# Nanobody substitutions against a goby S100-Z-like protein

Target, protein S100-Z-like from Gobiidae: MPKLAQGMATIKQVFDEYAKGDNQLSKAELSELLRKEFGMEPGQNAAADKMFNALDQDKSNSIDFKEFVTFVASLTLILNE

Starting nanobody: QVQLQESGGGLVQAGGSLRLSCAASEHLDDIFALGWFRQAPGKEREFVAAIHLLLGITYYADSVKGRFTISRDNAKRTQYLQMSSLKPEDTAVYYCAASSSLLGTRPEEEYDYWGQGTQVTVSS

In silico complex, binder last:
Amino acid sequence: MPKLAQGMATIKQVFDEYAKGDNQLSKAELSELLRKEFGMEPGQNAAADKMFNALDQDKSNSIDFKEFVTFVASLTLILNE
Amino acid sequence: QVQLQESGGGLVQAGGSLRLSCAASEHLDDIFALGWFRQAPGKEREFVAAIHLLLGITYYADSVKGRFTISRDNAKRTQYLQMSSLKPEDTAVYYCAASSSLLGTRPEEEYDYWGQGTQVTVSS
Repeated sequence: MPKLAQGMATIKQVFDEYAKGDNQLSKAELSELLRKEFGMEPGQNAAADKMFNALDQDKSNSIDFKEFVTFVASLTLILNE
Repeated sequence: QVQLQESGGGLVQAGGSLRLSCAASEHLDDIFALGWFRQAPGKEREFVAAIHLLLGITYYADSVKGRFTISRDNAKRTQYLQMSSLKPEDTAVYYCAASSSLLGTRPEEEYDYWGQGTQVTVSS
């Protein structure tokens, strides 16, 4: 499989694993995703809250896949610093 | 308010090594980056090194690449700057800092928590 297609499929797979079939990430599900899939340490609660609030642009109190992809793209920019 | 405190500064001969430590007085739960900056006499404070806590990626100023290493020990709430092959040009007050900004690691404006600084003097 081409590298970009595989990367995109991985992003979707990770989202689905934590969204648990309702196609939305709760604050708790996002926090678990950040801890397990990124380097977020336990006890970084204000950082997790700040991230959730920044991603939940429509104030739906959940993160859809579009918002999650935007988040991943934003983090990728840090690699180019 | 939470305070950062540097230690490990001092006088060292050129070619020598020092390890700076930085401890937080309380747990910081709102940070995305840890950094080190330095200010030589008569100069602006400049970026030295940073680690992004979410991605685990390290950044270094060109002037210190290959000589300095930033690291952390989350269990002890401590970050370190290992300095090797020191030069007289490295003489400065060194500051540790922490940032609540997700995306900025180099600009000092992105850092919200600062230590008071520790003097490093490198003699020839």

The site combined a hydrophobic patch on the target (F38, M40, M51, L75, I78, L79) with a polar rim (E41, Q44, K50, E81). The binder's CDR1 lay along target residues 43 to 51, while CDR2 and CDR3 shared the patch. Numbering is sequential along each chain, with no antibody scheme.

Nothing here was measured: the structures were predicted, and every binding outcome was inferred from them. Each mutant was compared with its parent, the best design up to that point.

## The three CDRs across the site

The first mutant combined D29N, L54M and G104H. Binder D29 lay against target Q44 and A46, with backbone hydrogen bonds to A46 and A47. L54 packed against target F38, M40 and L75 and bonded to G39 through its backbone, while G104 only grazed target E81. With all three swapped in, the binder was predicted to be weaker. It could not be placed reliably on the target, and no single substitution could be blamed.

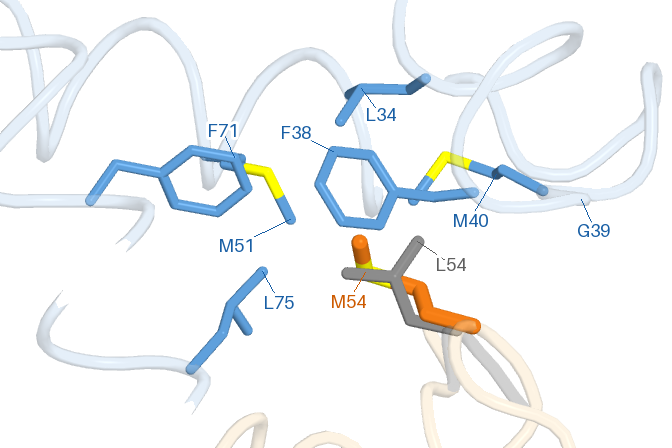
L54M near target F38, M40 and L75, with the old side chain gray, the new one orange and target residues blue. Here and below, any dashes link polar atoms that lie close in one sampled model; the text goes by what most predictions agree on, which may be fewer bonds.

L54F alone replaced that same leucine among target F38, M40 and L75. According to the prediction, it made the binder worse at holding the target. No dependable binding geometry emerged. Phenylalanine is just as hydrophobic, so its larger, rigid ring may have been the wrong shape for the space.

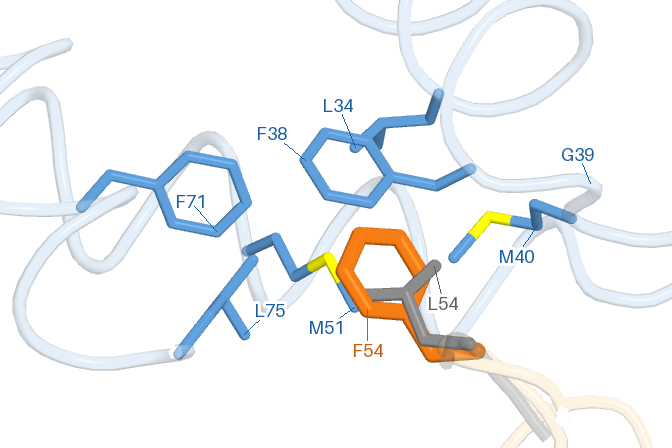
L54F with target F38, G39, M40 and L75.

S100T changed a CDR3 serine whose backbone hydrogen-bonded to target K50. The predicted binding outlook was neutral. Threonine kept that bond and added one from its side chain to K50, perhaps worth little because an exposed lysine bonds readily to water anyway.

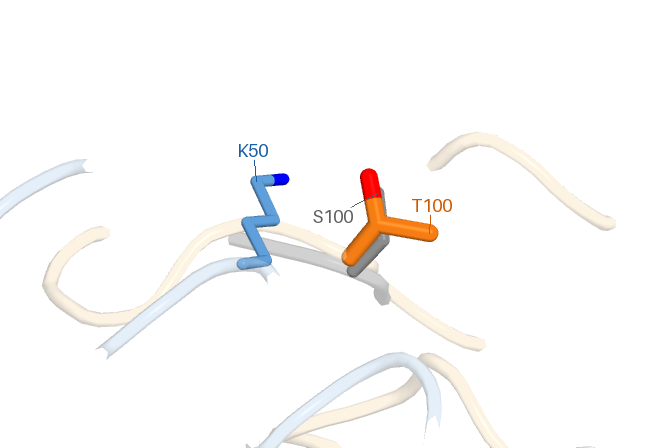
S100T beside target K50.

D30K reversed the charge of a CDR1 residue that only brushed target Q44, A46 and A47. With lysine swapped in, the modelled binder was much weaker, and its position on the target became uncertain. Such light contacts did not explain the loss, though the aspartate may have helped shape the loop.

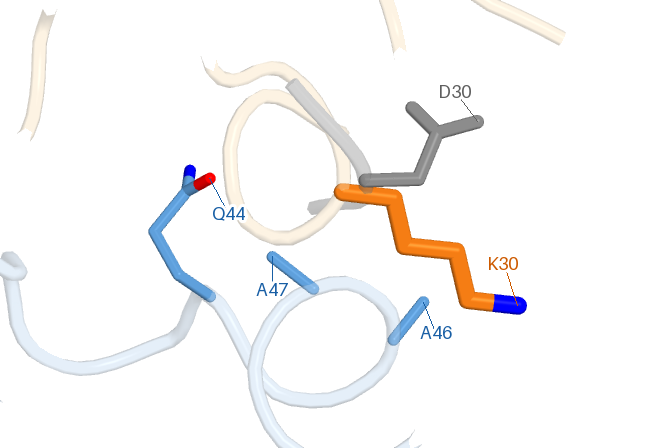
D30K laid onto the parent's pose, near target Q44, A46 and A47.

I57P replaced a CDR2 isoleucine resting on target L79. The prediction had it holding the target about as well as the parent. Proline only skimmed target I78, and the neighbours shifted. A backbone bond from binder L54 to target G39 gave way to one from binder L55 to target F38. Binder L55 also left target I78, while binder L103 reached target L77. These gains and losses may have cancelled.

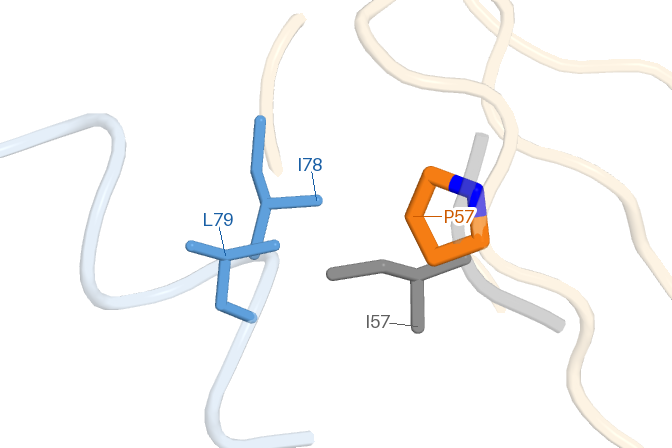
I57P with target I78 and L79.

L102R put a charge where a CDR3 leucine had leaned on target L75. The computed outlook for binding was strongly negative, with no trustworthy arrangement of the complex. Burying arginine in a hydrophobic patch was probably costly, and nearby target K50 may have repelled it.

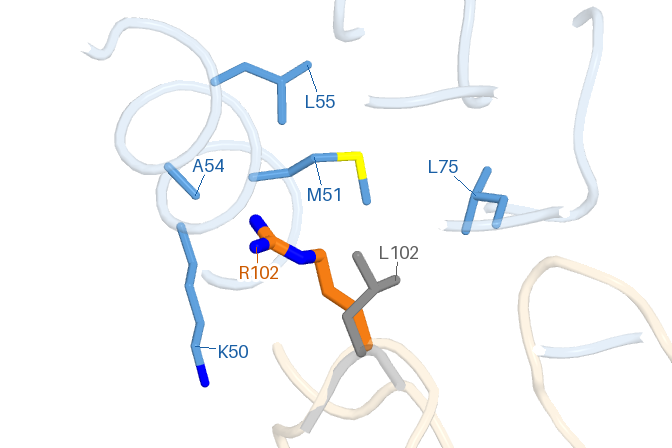
L102R laid onto the parent's pose, near target K50, M51, L55 and L75.

## The polar rim

H27Y replaced a CDR1 histidine that hydrogen-bonded to the backbone of target G43. Swapping in tyrosine gave a stronger predicted binder, which became the parent. Y27 lay against G43 and hydrogen-bonded to target E41 and Q44. Its longer reach probably let it engage both polar groups while the ring covered the glycine.

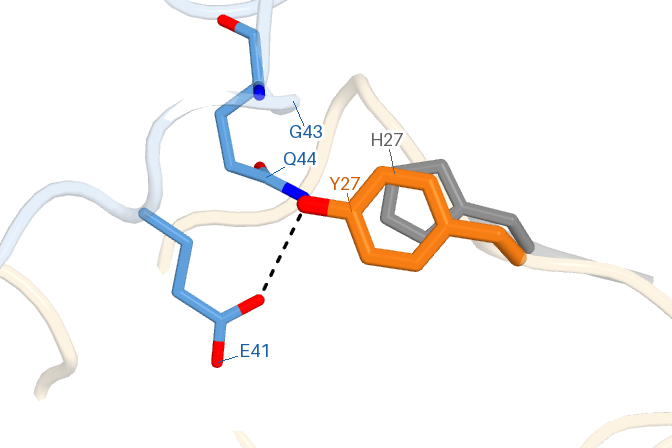
H27Y with target E41, G43 and Q44.

S100T was tried on this new parent, where the serine still made its backbone bond to target K50. By the prediction, the binder was no better or worse at holding on. The bond persisted, binder L54 picked up target M51, and binder T105 added a backbone bond to target E81, but these apparently counted for little.

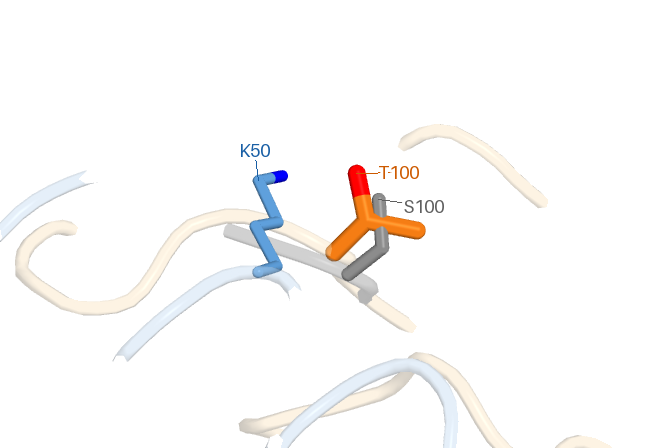
S100T in the Y27 parent, beside target K50.

S100N put an amide at the same K50-facing position. The expected effect on binding was neutral, and serine stayed. Asparagine retained the bond to target K50, as one might expect of a main-chain contact when the replacement is modest in size.

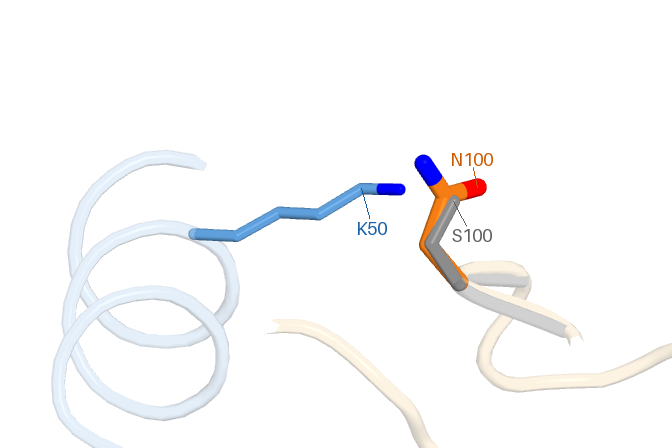
S100N beside target K50.

## The hydrophobic patch and the residues around it

H52Y changed a CDR2 histidine that sat against target I78. With tyrosine there, the binder was predicted to be much stronger, and this mutant became the parent. Y52 covered both target L75 and I78. Binder L102 moved from L75 to target K50 and M51, and binder L55 lost I78 but gained a backbone bond to target F38. The larger, more hydrophobic ring probably filled the patch better than histidine had.

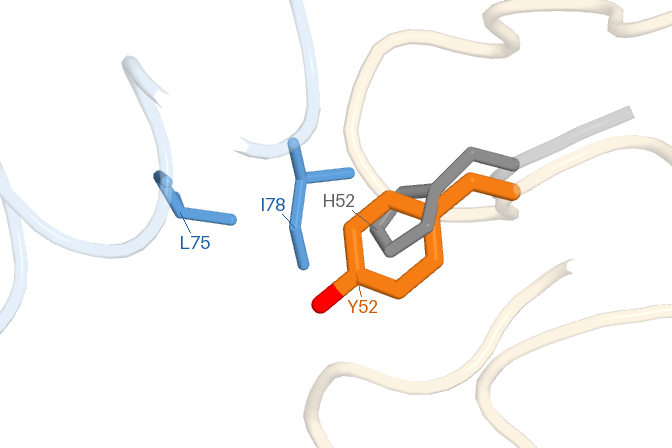
H52Y with target L75 and I78.

S99G removed the side chain of a CDR3 serine with no lasting target contact. According to the prediction, this loosened the binder's hold. Glycine made no lasting contact either, so the interface offered no explanation. Extra loop flexibility was one possible cause.

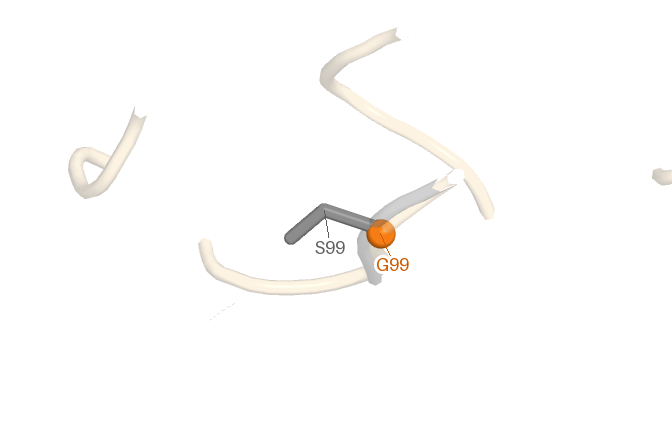
S99G, with no target residue close enough to draw.

The next mutant carried Y52R, L54F and T105H. Binder Y52 had covered target L75 and I78, L54 had nestled among target F38, M40 and L75, and T105 had hydrogen-bonded to target E81. The predicted binding outlook was strongly negative, and the binder could not be positioned with confidence. L54F had already hurt alone, and arginine seemed a poor match for the patch, but their shares and that of T105H could not be separated.

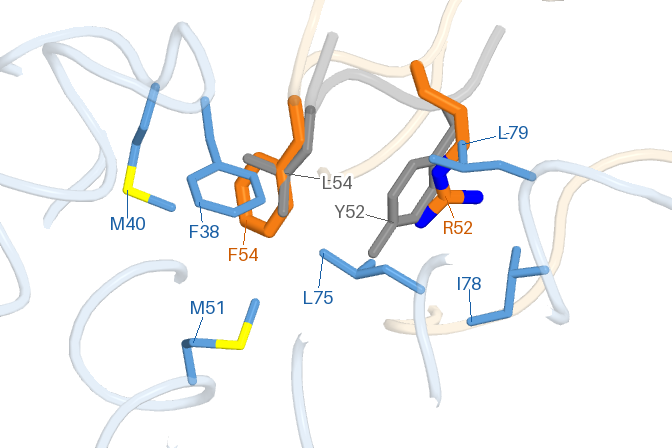
Y52R and L54F with target F38, M40, L75 and I78.

L28M, I57V and L102W also came together. Binder L28 bonded through its backbone to target Q44, I57 rested on target L79, and L102 lay against target K50 and M51. With these swapped in, the modelled binder was stronger, and all three were carried forward.

M28 and V57 kept their predecessors' contacts, whereas W102 spread across target M51, L55, F71, S74 and L75. Binder Y52 gained target L79, while binder D29 stopped packing against target A46 and binder L103 left target I78. A broad indole filling hydrophobic space was a plausible explanation, but W102 was never tested alone.

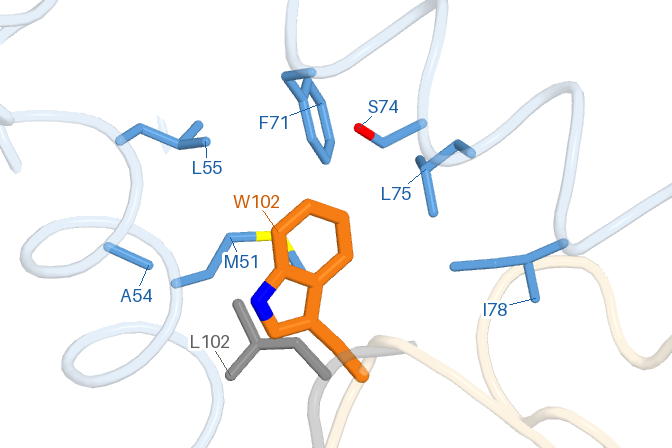
L102W with target M51, L55, F71, S74 and L75.

## CDR3 and its charged neighbours

S100T returned in the W102 parent, where serine bonded to target K50 through both backbone and side chain. The prediction left the binder's hold essentially unchanged. Threonine reproduced both interactions, and its extra methyl seemed to add nothing.

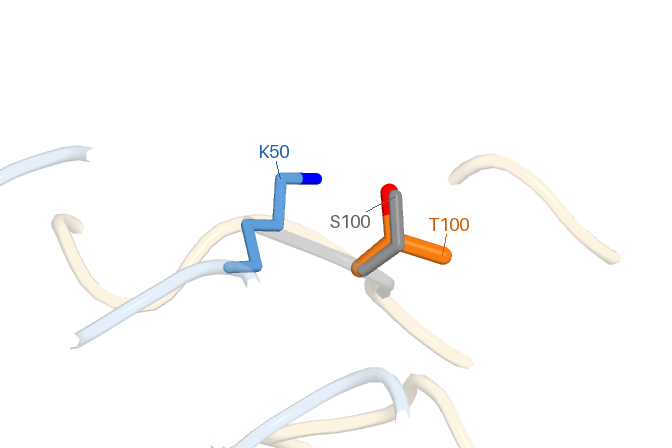
S100T in the W102 parent, beside target K50.

E110K reversed a CDR3 charge that had no persistent contact with the target. The computed binding outlook was neutral. Lysine found no steady partner either, and was probably too far away to matter.

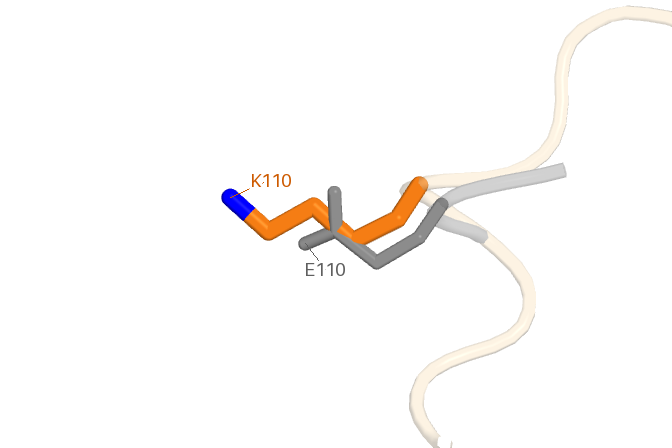
E110K, with no target residue near enough to show.

T105V removed the hydroxyl from a threonine hydrogen-bonded to target E81. With valine swapped in, the binder was expected to bind much like the parent, which was kept. V105 only grazed target I78 and E81, but binder R106 formed a salt bridge to E81 that may have made up for the lost bond.

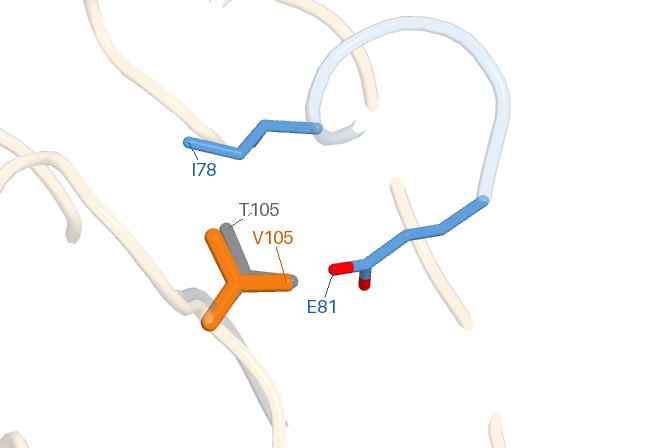
T105V with target I78 and E81.

S100Y put an aromatic ring in place of the serine whose backbone and hydroxyl bonded to target K50. According to the prediction, the binder became far worse at holding the target. Y100 made only glancing contact with K50, and binder Y27 lost its bond to target E41. Since threonine and asparagine had been tolerated, the ring's bulk probably nudged the binder out of position.

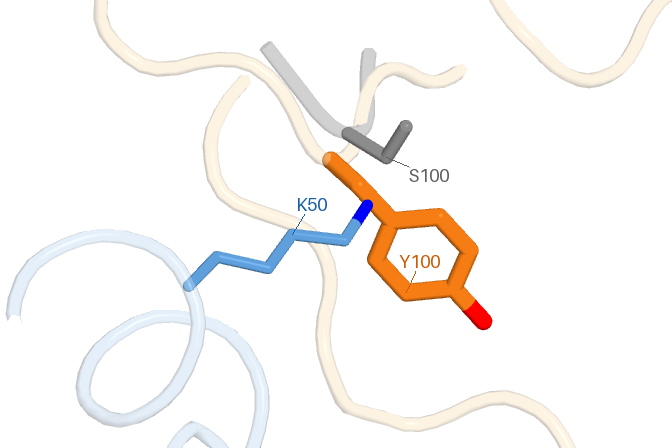
S100Y beside target K50.

## The whole interface

The best design carried H27Y, L28M, H52Y, I57V and L102W. It was predicted to bind far better than the starting nanobody, with a confidently modelled interface.

Final sequence: QVQLQESGGGLVQAGGSLRLSCAASEYMDDIFALGWFRQAPGKEREFVAAIYLLLGVTYYADSVKGRFTISRDNAKRTQYLQMSSLKPEDTAVYYCAASSSWLGTRPEEEYDYWGQGTQVTVSS

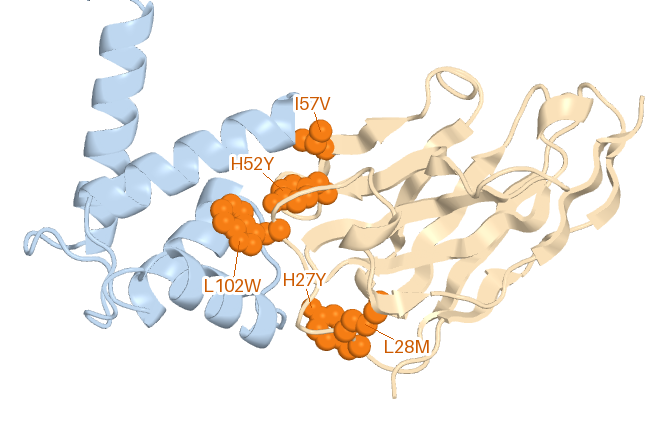
The final complex, with the target pale blue, the binder pale orange and side chains that differ from the start as orange spheres.

The predictions favored large aromatics in particular places on the hydrophobic patch: tyrosine at binder 52 over target L75, I78 and L79 and, as part of a combined change, tryptophan at 102 between target M51, F71 and L75. At binder 54, against target F38 and M40, they preferred leucine to phenylalanine.

On the rim, they favored tyrosine at binder 27 to reach target E41 and Q44, and a small polar residue at 100 that preserved the backbone bond to target K50. Binder positions 57, 105 and 110 tolerated change. The substitutions to avoid were arginine at 102, lysine at 30, glycine at 99 and tyrosine at 100, with the results at 30 and 99 showing that even residues with little target contact could matter to predicted binding.